# A nanobody against the clostridial RNA polymerase omega subunit

The target was the omega subunit of DNA-directed RNA polymerase from Clostridia, and the starting design was a 117-residue nanobody.

Target sequence: MMIEPPIDELTAKAGKNKYVLSILASKRAKEIETMRRNELVTADKKAISLALEEIHEGKIAPSDLND

Starting nanobody: EVQLVESGGGLVQPGGSLRLSCVGSGRISSLLFTGWYRQAPGQEPEFLARIYKGGIIDYADSVKGRFTISRDLAKSTVYLQMDYLKPEDTAVYYCNAFSIRTGREAWGQGTQVTVSS

Structure prediction before any mutation:
Amino acid sequence: MMIEPPIDELTAKAGKNKYVLSILASKRAKEIETMRRNELVTADKKAISLALEEIHEGKIAPSDLND
Amino acid sequence: EVQLVESGGGLVQPGGSLRLSCVGSGRISSLLFTGWYRQAPGQEPEFLARIYKGGIIDYADSVKGRFTISRDLAKSTVYLQMDYLKPEDTAVYYCNAFSIRTGREAWGQGTQVTVSS
């Protein structure tokens, strides 16, 4: 059973900005839903949960919104 | 807008190796990730590997240990080294990238890999 990362840890990964956290998570989750058939093999998880895990693991960062 | 072009496909015998390249028309360093998928006839596309902007790498379990993703940011190029190839690896291989800033994906045209005697 996978538990969602704590909101305080997620917010810290988003530069202490819950709005940035929401933007990162929603943009990635939308992309995961597009690619669902290739990456959601046995996972009974929502795309938003996977996106939040990526943020928690440092794969996605606020700087990725800038070029 | 980033355009992606794959190369390096071809015919190889079982047990052989190939190295695929994916050249981006723009800076791939600004993209959240670049990665590889493949599609055999009549099959859904299969995720193979992804390298994130910060260097973290994901592999599909089916290819872990045989395939290696890497990149050369100065050349705007991502590579897929494929070792110990099997007939079931026969497919069209596609390079893919995603920009979280714009929300847009890019796909290459694909390169054919055929593993046969």
């Amino acid at each position: 059973m996978m538990i969602e990362p704590p909101i305080d840890e997620l917010t810290a990964k988003a530069g202490k900005n819950k709005y940035v956290l929401s933007i990162l998570a929603s943009k990635r989750a939308k992309e995961i839903e597009t690619m669902r058939r290739n990456e959601l093999v046995t996972a009974d998880k929502k795309a938003i949960s996977l996106a939040l895990e990526e943020i928690h693991e440092g794969k996605i960062a606020p700087s990725d919104l800038n070029d | 807008e980033v355009q992606l072009v794959e190369s390096g496909g071809g015919l190889v015998q079982p047990g052989g190796s190939l190295r695929l390249s994916c050249v981006g028309s723009g800076r791939i360093s600004s993209l959240l990730f670049t990665g590889w998928y493949r599609q055999a006839p009549g099959q859904e596309p299969e995720f193979l590997a992804r390298i994130y902007k910060g260097g973290i790498i994901d592999y599909a379990d089916s290819v872990k240990g045989r395939f290696t993703i890497s990149r050369d940011l100065a050349k705007s190029t991502v590579y897929l080294q494929m070792d110990y190839l099997k007939p079931e690896d026969t497919a069209v291989y596609y390079c893919n990238a995603f920009s979280i800033r714009t929300g847009r994906e890019a796909w290459g045209q694909g390169t054919q890999v055929t593993v046969s005697s």

Residues are numbered sequentially along each chain, not by an antibody scheme. Nothing was measured in a lab: every structure was computed, as was the call on each effect.

The nanobody's CDR3 lay against the target's helical residues Leu24, Lys27 and Glu31 and reached its tail, Asp64 to Asp67. CDR1 touched target Arg28, Ile60 and the same tail, while CDR2 met target Glu39, Glu54, Lys59 and Asp64. The framework covered target Met35 and Arg37 to Glu39. Each candidate was made from the best design so far, called the reference, and compared with it. All edits were to the binder.

## Target Glu31 and the tail

The first candidate carried F33Y in CDR1 and N96K in CDR3. Binding-wise, it was predicted to be improved. Binder Phe33 had rested on target Arg28, whereas Tyr33 lay against target Glu31 and hydrogen-bonded to it. Binder Asn96 had no steady partner, but Lys96 formed a salt bridge with the same glutamate. A hydroxyl and a positive charge both suit a carboxylate, although their shares of the gain could not be separated. Both edits were carried forward.

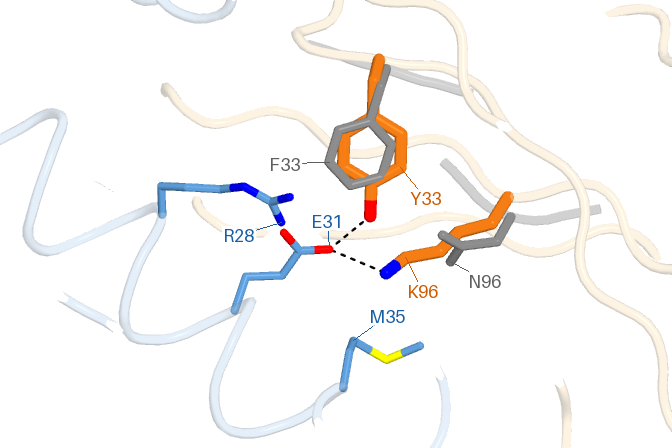
F33Y and N96K near target Arg28, Glu31 and Met35, with old side chains in gray, new ones in orange and target residues in blue. Dashes in these pictures mark polar contacts in a single prediction; a bond that most other predictions lack is treated as absent in the text.

F98L with R101K, both in CDR3, was evaluated next, and the computed call on binding was strongly unfavorable. Binder Phe98 had packed against target Glu31. Binder Arg101 had hydrogen-bonded through the backbone to target Lys27, touched Leu65 and paired with Asp67. The candidate could not be placed reliably on the target. Both swaps look conservative, but leucine lacks the flat ring and lysine the broad guanidinium group, and either might have mattered.

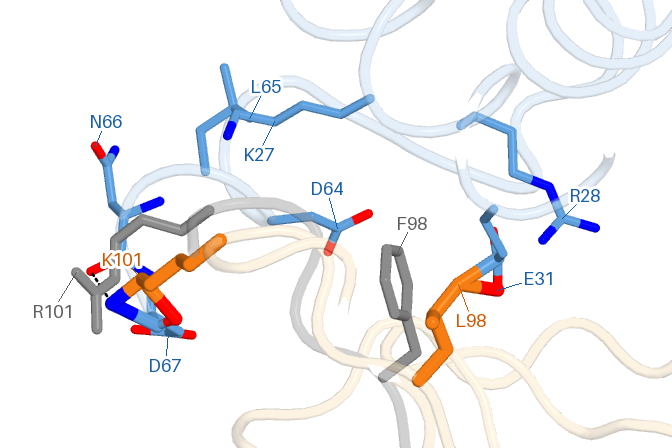
F98L and R101K with target Lys27, Arg28, Glu31 and Asp64 to Asp67.

Carrying L31Y, I56Y and I100L, one edit in each CDR, the nanobody was predicted to bind worse than the reference. Binder Leu31 had touched target Asp67, while Tyr31 found no lasting contact. Tyr56 lay on target Lys59 as Ile56 had. Leu100 traded target Leu24 for Leu65 and made a backbone hydrogen bond to Lys27. Elsewhere, binder Arg101 lost its salt bridge, Lys53 gained one, and two framework contacts with target Asn38 disappeared. No single edit could be blamed, and none was kept.

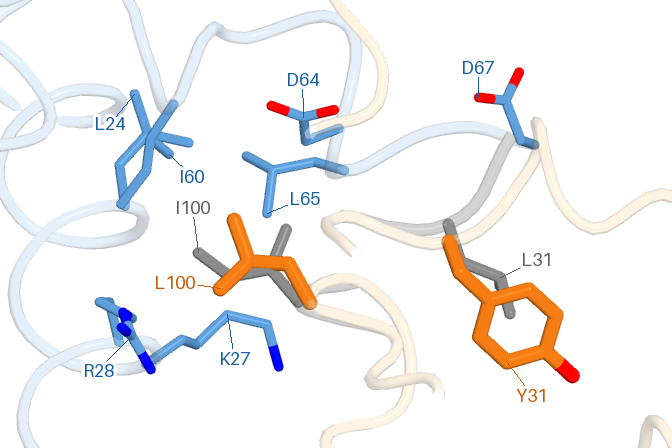
L31Y and I100L among target Leu24, Lys27, Arg28, Ile60, Asp64, Leu65 and Asp67.

With F98I and R101N in CDR3, the modelled complex appeared far less stable than the reference. No dependable pose emerged. Isoleucine offered no aromatic face for target Glu31, and the short, neutral asparagine could not reproduce binder Arg101's salt bridge to target Asp67. Again the two positions had changed together, so the sensitive one remained unknown.

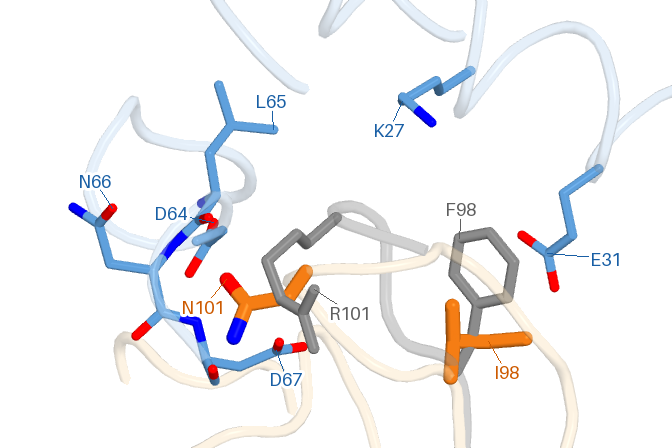
F98I and R101N laid onto the reference pose, beside target Lys27, Glu31 and Asp64 to Asp67.

## The CDR loops around target Arg28, Lys59 and Asp67

The candidate with S30K in CDR1 and I56V in CDR2 was predicted to engage the target much less strongly than the reference did. Binder Lys30 kept serine's contact with target Asp67 and added a hydrogen bond to its backbone, and Val56 still touched target Lys59. Binder Leu31 came away from Asp67, while Arg101 picked up target Asn66. These small shifts did not explain so large a drop.

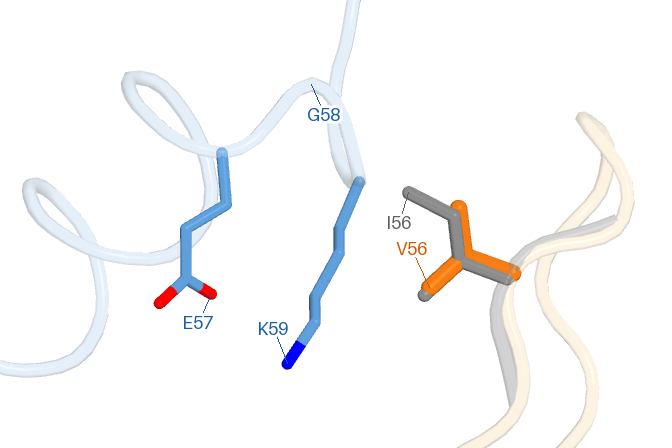
I56V beside target Glu57, Gly58 and Lys59.

With Y33F, K96N and F98L, the predicted grip on the target was far looser than before. Binder Tyr33, Lys96 and Phe98 had all converged on target Glu31, and this candidate removed the hydroxyl, the charge and the ring at once. Its position on the target was uncertain. Since two edits simply restored starting residues, the result was consistent with a role for Phe98, though it did not isolate one.

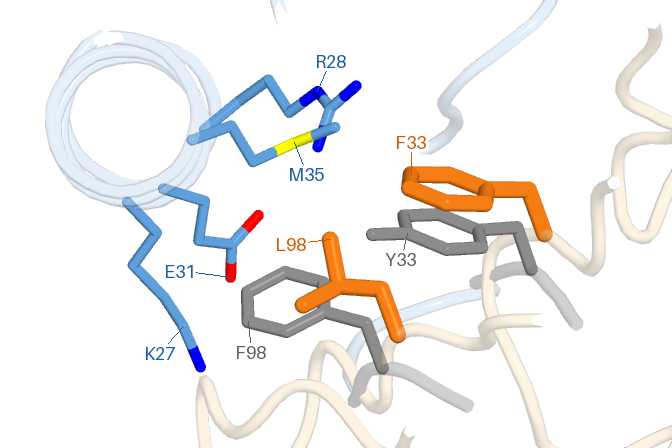
Y33F and F98L near target Lys27, Arg28, Glu31 and Met35.

For S30Y in CDR1 with S99Y and I100Y in CDR3, computed binding was severely impaired. Binder Ser30 and Ser99 had both met target Asp67, the latter through a hydrogen bond, and Ile100 had nestled among target Leu24, Lys27, Arg28 and Asp64. No convincing arrangement was found. Three large rings may have crowded the space around the target's tail.

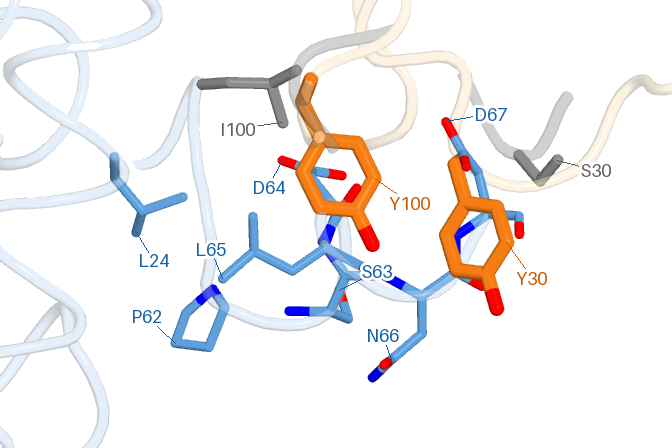
S30Y and I100Y laid onto the reference pose, with target Leu24 and Pro62 to Asp67.

L32M, R50Y and F98W, one in each CDR, drew a strongly unfavorable call on predicted binding. The nanobody shifted on the target. Binder Met32 lost leucine's contacts with target Ile60 and Asp64. Tyr50 only grazed target Arg28, removing arginine's like-charge approach there but also its salt bridge to Glu39. Trp98 spread across target Lys27, Arg28 and Glu31, while binder Tyr33 left Glu31 for Asp64. The larger ring's extra contacts apparently did not make up for the displaced ones.

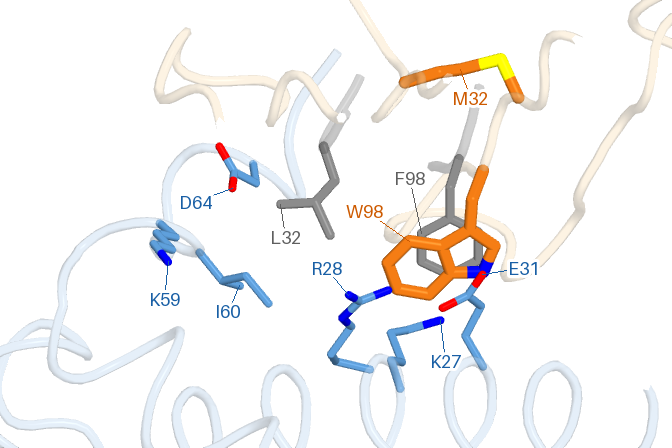
L32M and F98W with target Lys27, Arg28, Glu31, Lys59, Ile60 and Asp64.

Carrying R50K, Y52R and I56L, all in CDR2, the binder was expected to bind far worse than the reference. Binder Arg50 had paired with target Glu39, Tyr52 had hydrogen-bonded to Glu54, and both Tyr52 and Ile56 had leaned on Lys59. The candidate had no trustworthy pose. An arginine at 52 might suit target Glu54, but it would also bring positive charge toward target Lys59 and Arg28, a possible source of the loss.

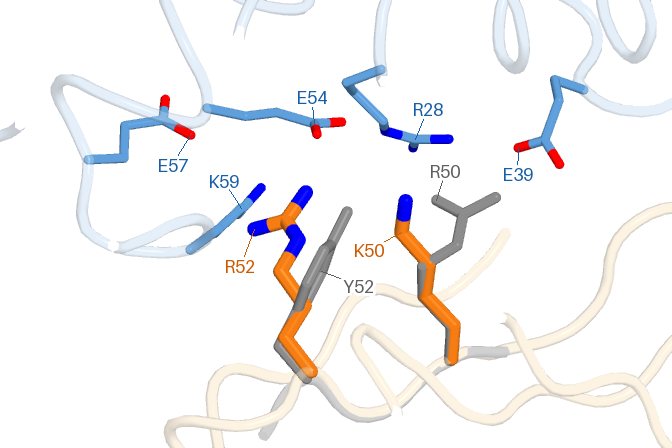
R50K and Y52R laid onto the reference pose, near target Arg28, Glu39, Glu54, Glu57 and Lys59.

## The surface between target Lys27 and Leu65

With I100L alone in CDR3, the modelled complex appeared more stable than the reference. Like isoleucine, binder Leu100 packed against target Lys27, Arg28 and Asp64, but it exchanged Leu24 for Leu65 and restored a backbone hydrogen bond to Lys27 seen in the starting design. Binder Leu31 lost touch with target Asp67. Moving the branch one carbon away from the backbone may have let the side chain fit better. The result also suggested that the earlier loss with I100L had involved its companions, L31Y or I56Y. I100L joined the reference.

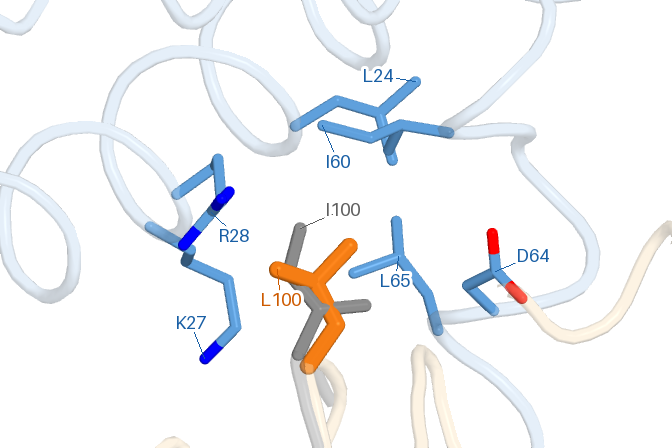
I100L among target Leu24, Lys27, Arg28, Ile60, Asp64 and Leu65.

The L32V candidate, edited in CDR1, was computed to engage the target far less strongly than the reference did. Binder Val32 still touched target Ile60 and Asp64, but its surroundings rearranged. Binder Tyr52 and Leu100 came into contact with Ile60, Leu100 left target Leu65, and Pro45 lost its backbone hydrogen bond to target Asn38. The shorter side chain may have let its neighbors settle inward, though the contacts only partly accounted for the drop.

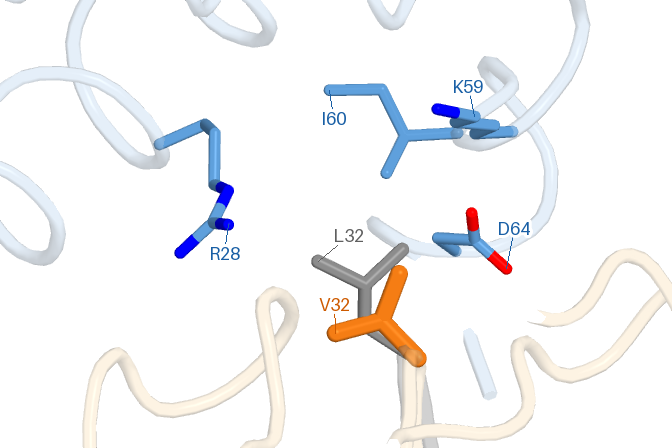
L32V beside target Arg28, Lys59, Ile60 and Asp64.

With L100S, the predicted hold on the target was much looser than before, and the pose was unresolved. Binder Leu100 had covered target Leu65 and parts of Lys27, Arg28 and Asp64. Charged residues like these still present nonpolar carbon, which a small, polar serine probably left uncovered.

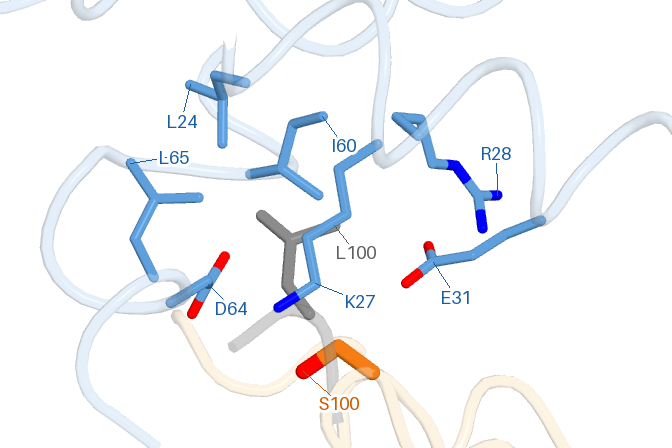
L100S with target Leu24, Lys27, Arg28, Glu31, Ile60, Asp64 and Leu65.

Binding-wise, S99P in CDR3 was predicted to be badly impaired. In this reference, binder Ser99 only brushed target Asp67, and Pro99 had no steady contact. Next door, binder Leu100 lost its backbone hydrogen bond to target Lys27. Proline restricts the backbone and lacks an amide hydrogen, so the cost probably lay in the loop's shape.

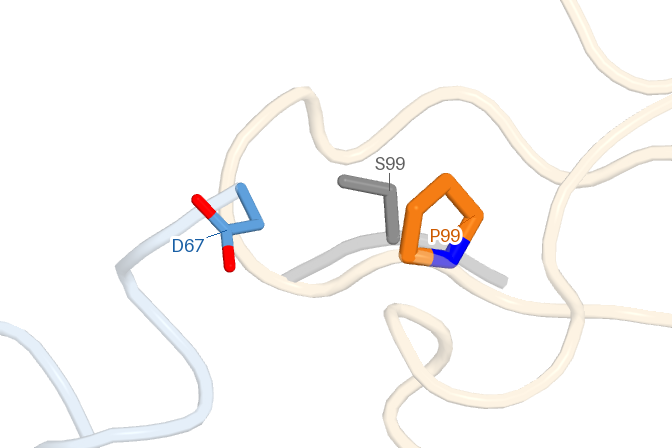
S99P beside target Asp67.

S30H in CDR1 was evaluated with L100V and R101H in CDR3, and the computed effect on binding was strongly unfavorable. The three original residues had together held target Lys27, Arg28 and the tail, and no reliable pose survived their replacement. Valine has less reach than leucine, and histidine is shorter than arginine and mostly neutral. Either could have weakened the hold, and His30's part was unknown.

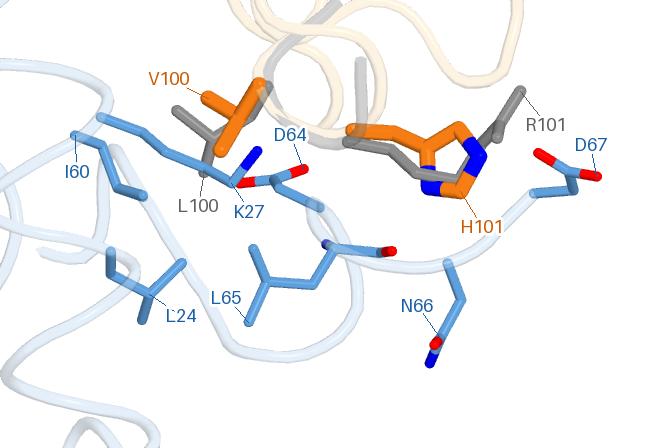
L100V and R101H with target Leu24, Lys27, Ile60 and Asp64 to Asp67.

Carrying L100Y alone, the nanobody was predicted to bind far worse than the reference. Its placement was too uncertain to assign contacts. A rigid ring with a polar tip was probably a poor match for the space binder Leu100 had filled between target Lys27 and Leu65. Together with the serine result, this pointed to a site that preferred a medium-sized aliphatic residue.

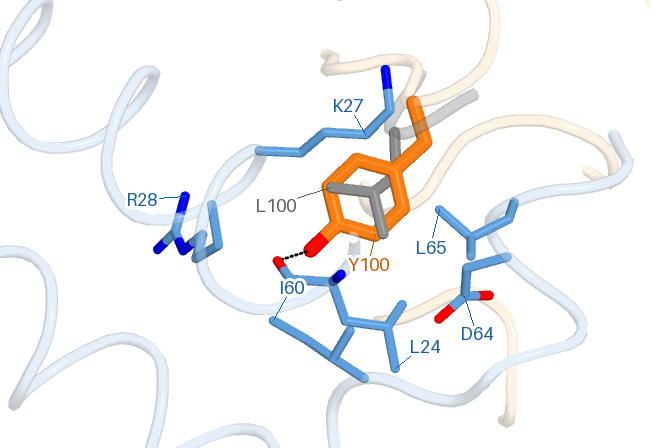
L100Y among target Leu24, Lys27, Arg28, Ile60, Asp64 and Leu65.

## Target Glu54, Lys59 and their surroundings

With S30R in CDR1 and I56P and D58S in CDR2, the modelled complex appeared more stable than the reference. Binder Arg30 added a hydrogen bond to the backbone of target Asp67, and Pro56 kept the contact with Lys59. Binder Asp58 had paired with Lys59 but sat close to the like-charged target Glu54; Ser58 hydrogen-bonded to the lysine without that repulsion. Binder Tyr52 also settled against Glu54, and Lys53 formed a salt bridge with target Asp64. Charge relief was a plausible contributor, especially as Lys30 had made Arg30's contacts in a much poorer candidate, but no edit was isolated. All three were carried forward.

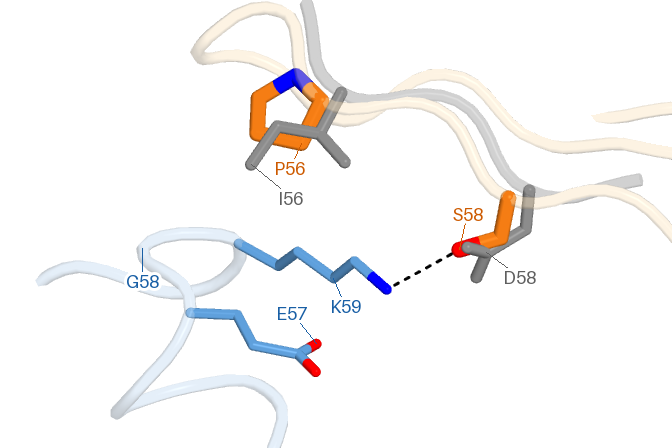
I56P and D58S beside target Glu57, Gly58 and Lys59.

With R50Y, Y52F and P56E in CDR2, the computed grip on the target was far looser than before. No clear pose was obtained. The edits removed the charge with which binder Arg50 had paired with target Glu39 and the hydroxyl that Tyr52 had offered Glu54. Glu56 might have attracted target Lys59, but it also added an acid near Glu57. The reference stayed unchanged.

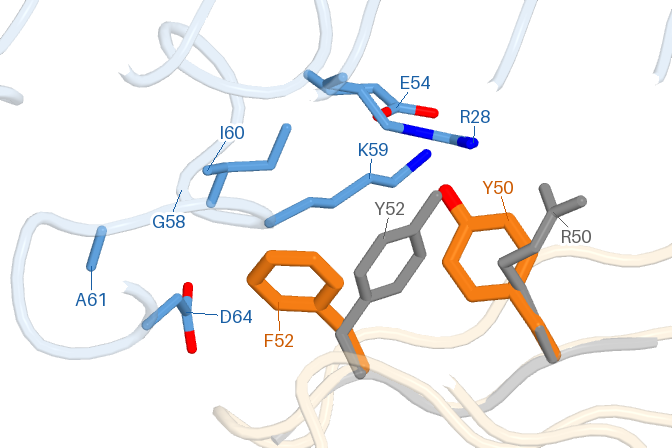
R50Y and Y52F laid onto the reference pose, with target Arg28, Glu54, Gly58 to Ala61 and Asp64.

## The complex as a whole

The best design carried S30R, F33Y, I56P, D58S, N96K and I100L. It was predicted to bind far better than the starting nanobody, with a confidently modelled interface.

Final nanobody: EVQLVESGGGLVQPGGSLRLSCVGSGRISRLLYTGWYRQAPGQEPEFLARIYKGGPISYADSVKGRFTISRDLAKSTVYLQMDYLKPEDTAVYYCKAFSLRTGREAWGQGTQVTVSS

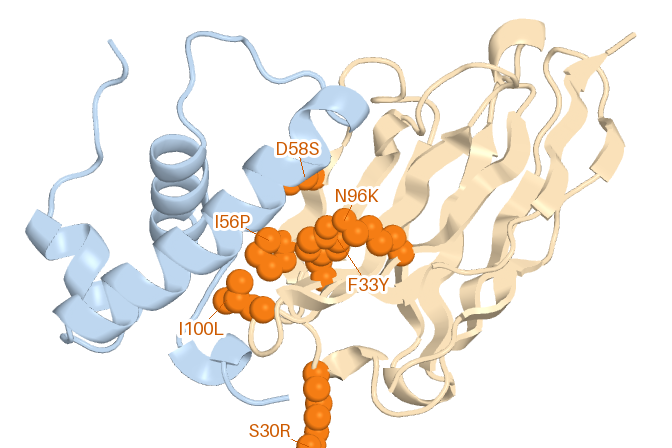
The whole final complex, with the target in pale blue, the binder in pale orange and side chains that differ from the start as orange spheres.

The predictions favored a binder that surrounded target Glu31 with a hydrogen-bonding tyrosine at 33, a lysine at 96 and a phenylalanine at 98. The clearest preferences, from single edits, were for leucine at binder 100, between target Lys27 and Leu65, and leucine at 32, against target Ile60 and Asp64. The acidic tail was met by binder Arg30, Lys53, Ser99 and Arg101. In CDR2, the favored arrangement paired Arg50 with target Glu39 and Tyr52 with Glu54, and placed neutral Pro56 and Ser58 against Lys59. Framework residues Tyr37, Pro45, Phe47 and Trp107 covered target Met35, Asn38 and Glu39, but were never varied.

The predictions argued against serine or tyrosine at binder 100, valine at 32 and proline at 99. Every candidate that replaced binder Arg50, Tyr52, Phe98 or Arg101 also fared much worse, although always with other edits present. They therefore favored keeping those residues, and removing a like-charge pairing only where the neighboring polar contact could be preserved.